# Side-chain substitutions in a minibinder against adenylate kinase

The target is bacterial adenylate kinase.

Target sequence: MQLILLGLPGAGKGTQAQLLAQQLGLLHISTGDMFREAVAEGTELGKRAQEFMAAGALVPDEVTIGMLLARIARPDAAEGIMLDGFPRTIPQAEALDAALAAQGRGIDAVLYIQVPEELLMARLTGRWSCTGAGCGAIYHELTNPPAVAGKCDKCGEALSQRADDRPETVTNRLATNRAWTEALAEFYGKQAKLHGIDGTGAPADVTSRLLAALEAVSAQSGKA

Starting binder sequence: QIKIERVSYLIFKNSDGNYVSVLVIPYKDPDGKGKVSVSLHASKTKDDVIKKLKDAYKRFLNQ

In silico complex, binder last:
Amino acid sequence: MQLILLGLPGAGKGTQAQLLAQQLGLLHISTGDMFREAVAEGTELGKRAQEFMAAGALVPDEVTIGMLLARIARPDAAEGIMLDGFPRTIPQAEALDAALAAQGRGIDAVLYIQVPEELLMARLTGRWSCTGAGCGAIYHELTNPPAVAGKCDKCGEALSQRADDRPETVTNRLATNRAWTEALAEFYGKQAKLHGIDGTGAPADVTSRLLAALEAVSAQSGKA
Amino acid sequence: QIKIERVSYLIFKNSDGNYVSVLVIPYKDPDGKGKVSVSLHASKTKDDVIKKLKDAYKRFLNQ
Repeated sequence: MQLILLGLPGAGKGTQAQLLAQQLGLLHISTGDMFREAVAEGTELGKRAQEFMAAGALVPDEVTIGMLLARIARPDAAEGIMLDGFPRTIPQAEALDAALAAQGRGIDAVLYIQVPEELLMARLTGRWSCTGAGCGAIYHELTNPPAVAGKCDKCGEALSQRADDRPETVTNRLATNRAWTEALAEFYGKQAKLHGIDGTGAPADVTSRLLAALEAVSAQSGKA
Repeated sequence: QIKIERVSYLIFKNSDGNYVSVLVIPYKDPDGKGKVSVSLHASKTKDDVIKKLKDAYKRFLNQ
């Protein structure tokens, strides 16, 4: 069984990938783990990727595709995979499909964990710091809000938001990730492999919805 | 002795308009451990990356 998880930042994709892969006995392949493994083994592609990262450059698609193809060709990937953060481009998706097809395999389902962007925005923003000299109080709009909006509970001074926590920065981050996520959702949707999953609520509830979607797909395939 | 399993390749055009070849050779080393050899080449022409892919395969067979 070969699965892809899609989701915007803050959707809980990594947590669900780990839980679902463990329950289904799948190899969890994340972009970060794949790069770290290749670097640690000293592979030619791992060295190339490290050189790009050390220079502050983006790793080219061809290097990333090569590392992915090498990773899925290993024996421990033969019993099934859960892809997290991969693919992120149409060339990567096409290379993945072609590589699996050469093994007589394919992507069985693409699970798109969907969370309303307003909730993602709130999860990614929300830290406010006291401007009072020597106070140092920190608040979170969702988990530790002040009693009076914009004012510190301890000293009464104004609260401010750091520049990196500003909604416009997070908005751009979400917009960039949405663009490539939707392109991939369309690509796999044209193959009838895309399944939208409500990513709200407790992590265990989201896991149950993911498992139910996979059972429904298997039951419909068995009738076809 | 090296035992080669299923060989696969991919040729595609990257975002810079270059052709890229990826050659993937899964094999077992003399101890029976599974290994994978990957060769990656890029060129402005498709014919050149095909040639480089074939040359990479020949070099793998001759080591």

All structures and binding effects described here are computed predictions, not measurements.

## Round 1: N14→D and V24→F

The N14→D, V24→F variant is predicted to engage the target less strongly than the starting design, which remains the running best. Binder N14 grazes target E62, and binder V24 rests against target L69. The variant has no reliable pose, so charge repulsion from aspartate and crowding by phenylalanine are both only possibilities.

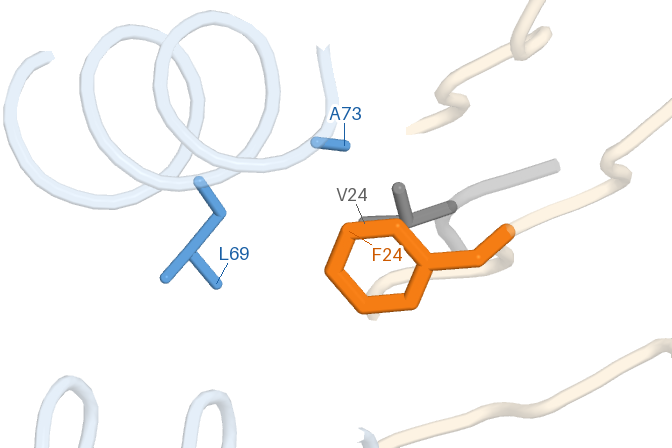
V24→F near target L69 and A73, with the old side chain gray, the new one orange and target residues blue. In every panel, a dashed line is a polar contact in that particular model; the description keeps to bonds found in a majority of the models.

## Round 2: N14→K and V20→R

With N14→K and V20→R in place, the binder is expected to bind worse, and neither is kept. Both original side chains lie by target E62, with binder V20 packed against it. Positive charges might seem suited to a glutamate, but the variant cannot be placed with confidence, and no contacts explain the loss.

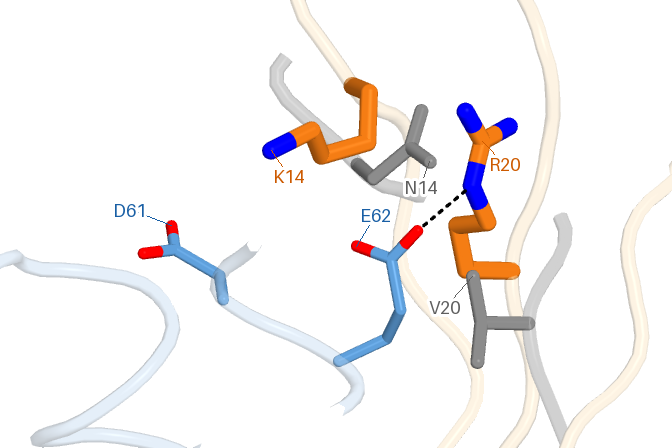
V20→R and N14→K with target D61 and E62.

## Round 3: L10→Y and N14→D

Together, L10→Y and N14→D destabilize the modelled complex and are dropped. Binder L10, on the first strand, lies against target L69 and A95, and the variant's pose is uncertain. Tyrosine may fit this nonpolar patch poorly, or aspartate may repel target E62, but the pair does not separate these effects.

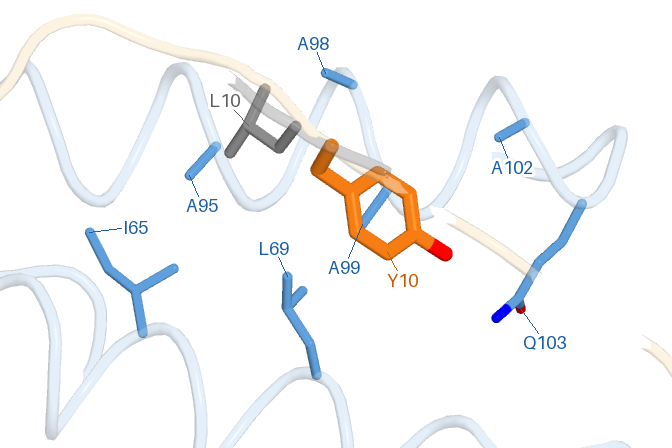
L10→Y among target residues including I65, L69, A95 and A98.

## Round 4: R6→Y

The R6→Y variant is predicted to engage the target about as strongly as the running best, so arginine stays. Binder R6 only brushes target A102, Q103 and G104, whereas tyrosine packs against Q103 and hydrogen-bonds to it. Meanwhile, binder L10 loses its contact with target L69, which may cancel the gain.

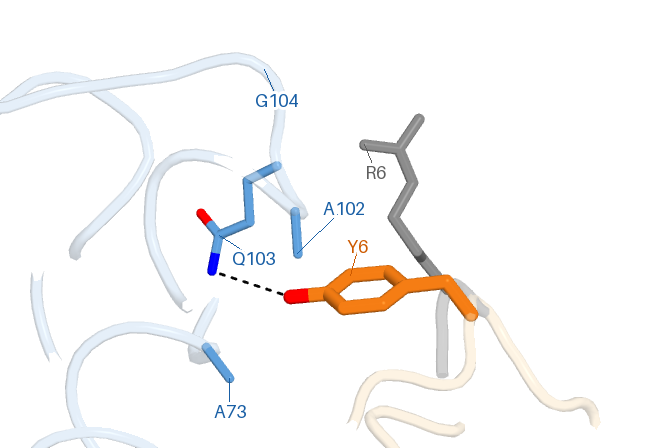
R6→Y with target A73, A102, Q103 and G104.

## Round 5: V24→M and P26→W

With V24→M and P26→W, predicted binding is weaker, and the running best stands. On the binder's second strand, V24 contacts target L69 and P26 just reaches target A73. The larger side chains may be too bulky to lie against this helix, though there is no dependable pose to confirm it.

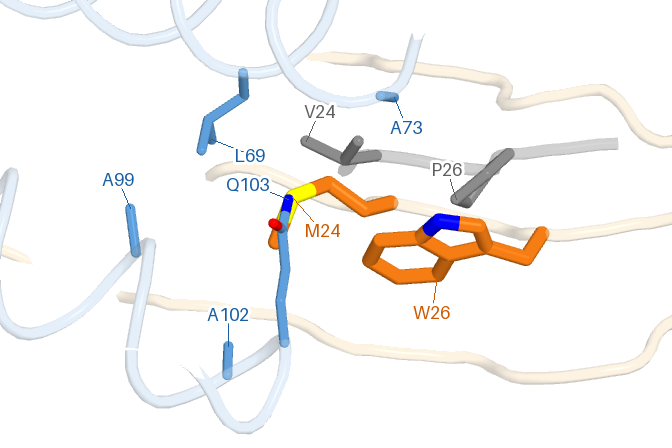
V24→M and P26→W with target L69, A73, A99, A102 and Q103.

## Round 6: V22→Y

V22→Y stabilizes the modelled complex and is carried forward. Valine at this second-strand position contacts only target L69. Tyrosine lies along target E62, I65, G66 and L69 and hydrogen-bonds to the E62 backbone.

Because glycine has no side chain, target G66 probably leaves room for the ring to settle against the helix while the hydroxyl anchors it. This appears to outweigh binder F12 losing its contacts with target E62 and I65.

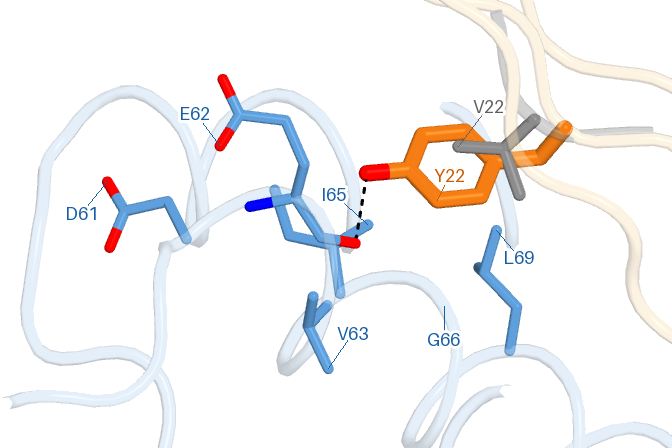
V22→Y with target residues including E62, I65, G66 and L69.

## Round 7: G34→W

The G34→W variant is computed to bind about as strongly as the running best and is not kept. Binder G34, on the third strand, skims target R74, while tryptophan leans on target P75. An added contact at the rim of the site evidently need not bring a benefit.

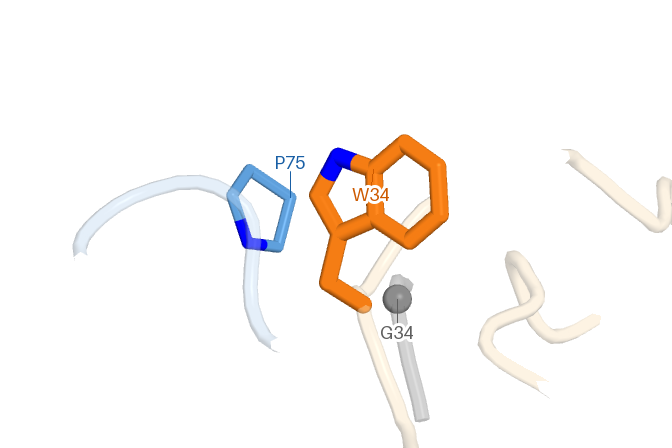
G34→W beside target P75.

## Round 8: F12→Y and P26→V

With F12→Y and P26→V in place, the binder is expected to bind better, and both join the running best. Binder F12 contacts target A95 at this stage, whereas tyrosine meets target I65. Binder V26, like the proline, hardly reaches target A73.

Elsewhere, binder R6 gains a hydrogen bond to the backbone of target A73, and binder L10 loses contact with target A98. The benefit may come from a small resettling of the interface, and neither substitution can be credited alone.

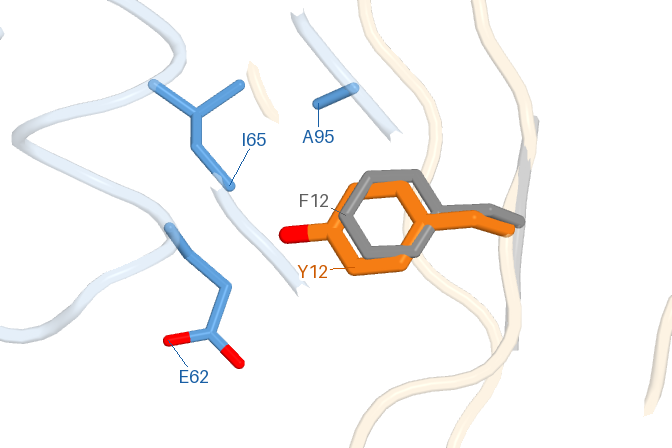
F12→Y with target E62, I65 and A95.

## Round 9: R6→I

R6→I is predicted to destabilize the complex, so arginine is retained. Binder R6 now hydrogen-bonds to the backbone of target A73, while isoleucine finds no lasting contact. Its short, nonpolar side chain probably cannot replace the reach and hydrogen bonding of arginine.

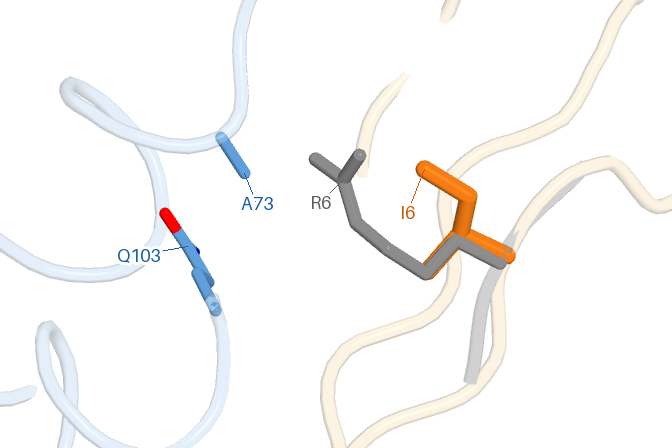
R6→I with target A73 and Q103.

## Round 10: Y12→K

The Y12→K variant is predicted to engage the target far less strongly than the running best and is discarded. Lysine contacts target A95, where tyrosine contacts I65. Target E62 also loses both its hydrogen bond from binder N14 and its packing with binder V20, suggesting that the ring helps seat this part of the binder.

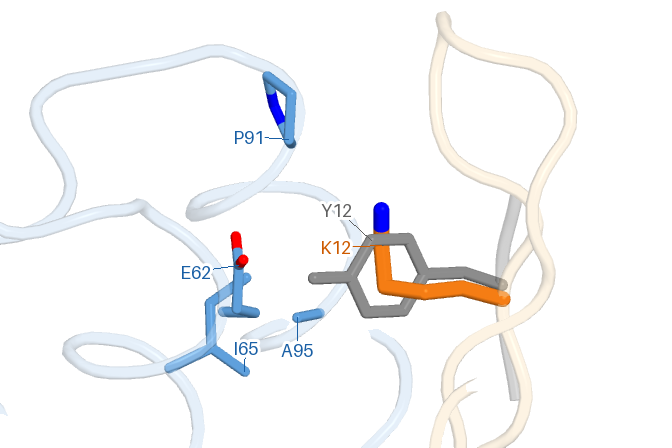
Y12→K with target E62, I65, P91 and A95.

## Round 11: V24→N

With V24→N, expected binding is much weaker, and valine stays. Binder V24 sits against target L69, and the variant yields no trustworthy pose. A likely reason is that asparagine's amide would give up water to face a leucine side chain that offers no hydrogen bond in return.

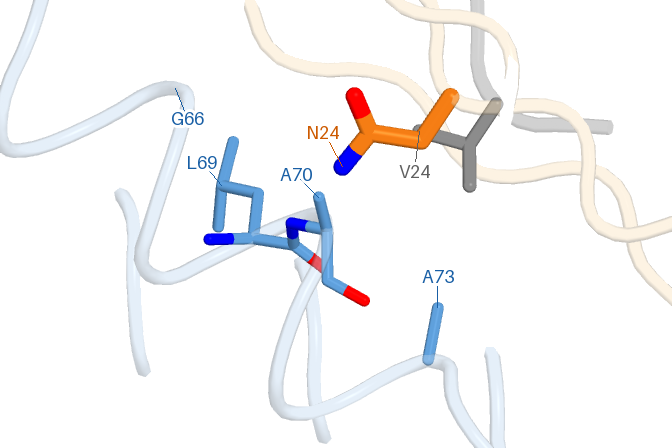
V24→N with target G66, L69, A70 and A73.

## Round 12: N14→K and Y22→L

N14→K with Y22→L greatly destabilizes the modelled complex, and neither is kept. In the running best, binder N14 hydrogen-bonds to target E62, and binder Y22 bonds to that residue's backbone while covering the adjoining helix. The pair may disrupt both anchors, but the variant's placement is uncertain and each substitution's share is unknown.

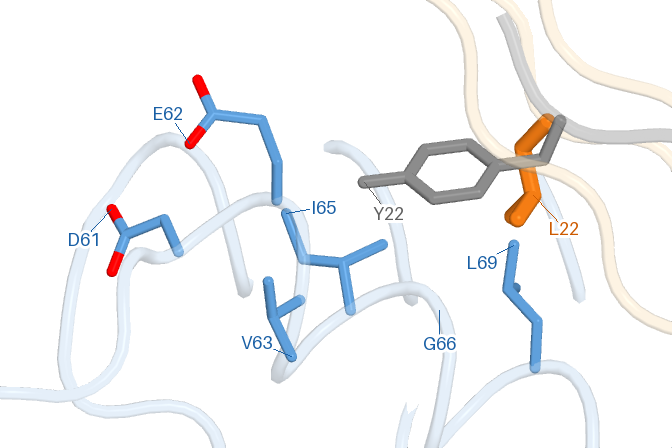
Y22→L, with the variant laid onto the earlier design's pose, near target E62, I65, G66 and L69.

## Round 13: Y22→T

The Y22→T variant is computed to bind far less strongly than the running best, so tyrosine remains. No reliable pose emerges. Threonine has a hydroxyl too, but it is probably too short to reach the backbone of target E62 or to cover I65, G66 and L69 as the ring does.

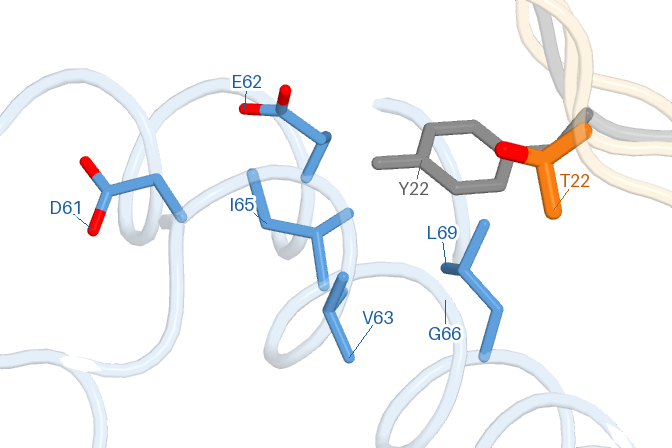
Y22→T with target residues including E62, I65, G66 and L69.

## Round 14: A42→I

With A42→I in place, predicted binding improves, and this variant becomes the running best. Binder A42, on the third strand, has no consistent target contact, while isoleucine reaches target E62. The larger side chain plausibly covers the glutamate's methylene groups, since even a charged residue offers some nonpolar surface.

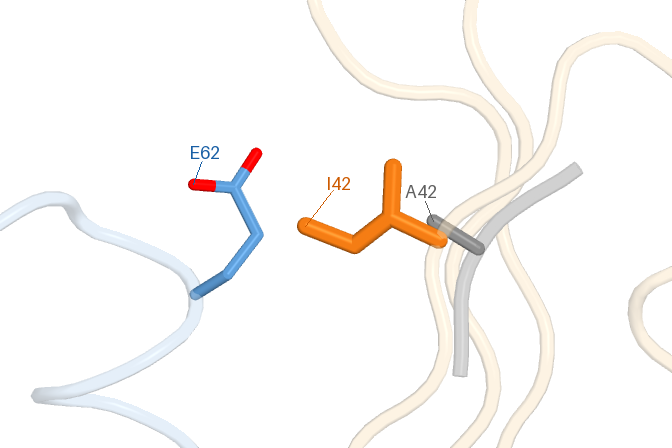
A42→I beside target E62.

## Round 15: E5→L

E5→L leaves the predicted stability of the complex about unchanged and is not adopted. Neither glutamate nor leucine at this first-strand position keeps contact with the target, which probably explains why removing the charge matters little.

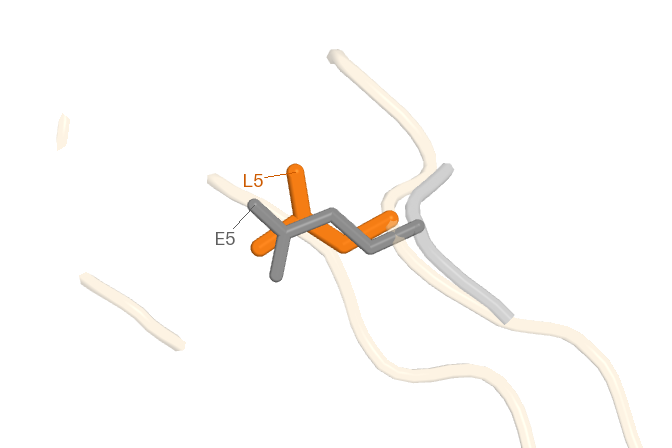
E5→L, with no target residue close enough to be drawn.

## Round 16: L10→D and V38→L

The L10→D, V38→L variant is predicted to engage the target far less strongly than the running best and is dropped. Binder L10 contacts target A95, and binder V38 fits against target L45, G66 and A70. Aspartate may bury a charge, or leucine may overfill a snug site. With two changes and an uncertain pose, the cause stays open.

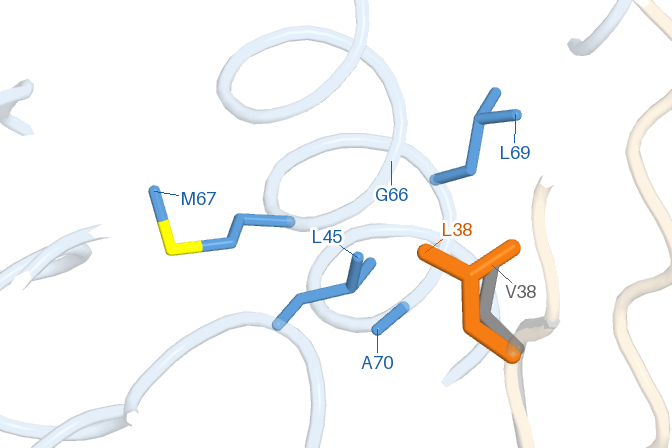
V38→L, with the variant laid onto the earlier design's pose, near target L45, G66, M67, L69 and A70.

## Round 17: R6→L and Y22→I

With R6→L and Y22→I, the binder is expected to bind worse, and the running best stands. Leucine touches target A73 without arginine's hydrogen bond. Isoleucine keeps target I65, G66 and L69 but loses both the packing and the hydrogen bond at E62.

Binder L10, Y12 and V24 gain contacts with target L69, I65 and A70, respectively, while binder V36 loses target A73 and binder V38 loses target G66. The rearranged packing apparently cannot make up for the lost bonds to the target backbone.

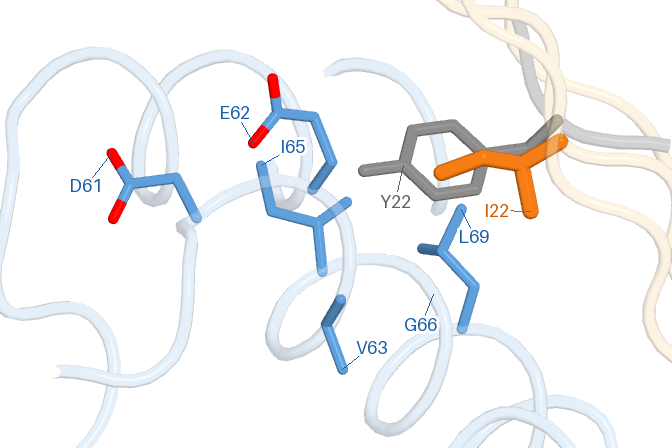
Y22→I with target residues including E62, I65, G66 and L69.

## Round 18: S43→A

S43→A leaves the modelled complex about as stable as before and is not kept. Neither side chain at this third-strand position has a persistent target contact. Neighboring binder I42 loses its contact with target E62 at no evident cost, so that contact may not fully explain the benefit of isoleucine.

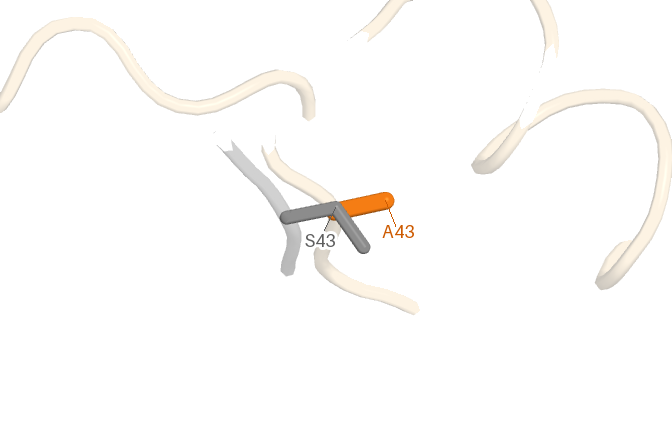
S43→A, with no target residue close enough to be drawn.

## The final design

The best design overall comes from round 14 and carries F12→Y, V22→Y, P26→V and A42→I. It is predicted to bind far better than the starting design, and its interface is modelled with confidence.

Final binder sequence: QIKIERVSYLIYKNSDGNYVSYLVIVYKDPDGKGKVSVSLHISKTKDDVIKKLKDAYKRFLNQ

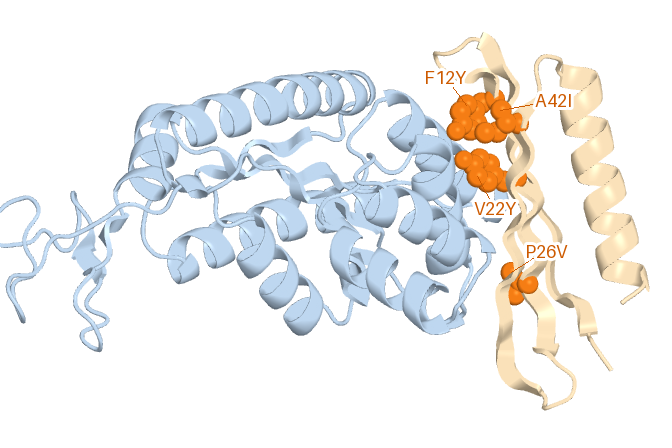
The whole final complex, with the target pale blue, the binder pale orange and side chains that differ from the start as orange spheres.

## What this target wants from a binder

The predictions favor a mostly nonpolar sheet laid along the target helix from E62 to A73, secured by hydrogen bonds. The clearest preference is for tyrosine at binder position 22, covering target G66 and bonding to the E62 backbone. Binder N14 bonds to target E62, and binder V20, L40 and I42 pack around it. At the helix's other end, binder R6 bonds to the backbone of target A73.

Aliphatic side chains supply the remaining packing: binder V24 on target L69, binder V36 and V38 around target A70, and binder L10 on target A95. At binder position 12, tyrosine is strongly favored over lysine, although it has no steady contact in the final model.

The predictions argue against threonine at binder position 22, polar asparagine at 24 and isoleucine at 6. Charges at 10, 14 or 20 and extra bulk at 10, 24 or 38 also appear unfavorable, as does tryptophan at 26, but that evidence comes only from paired substitutions. The changes tried at binder positions 5, 34 and 43 make little predicted difference.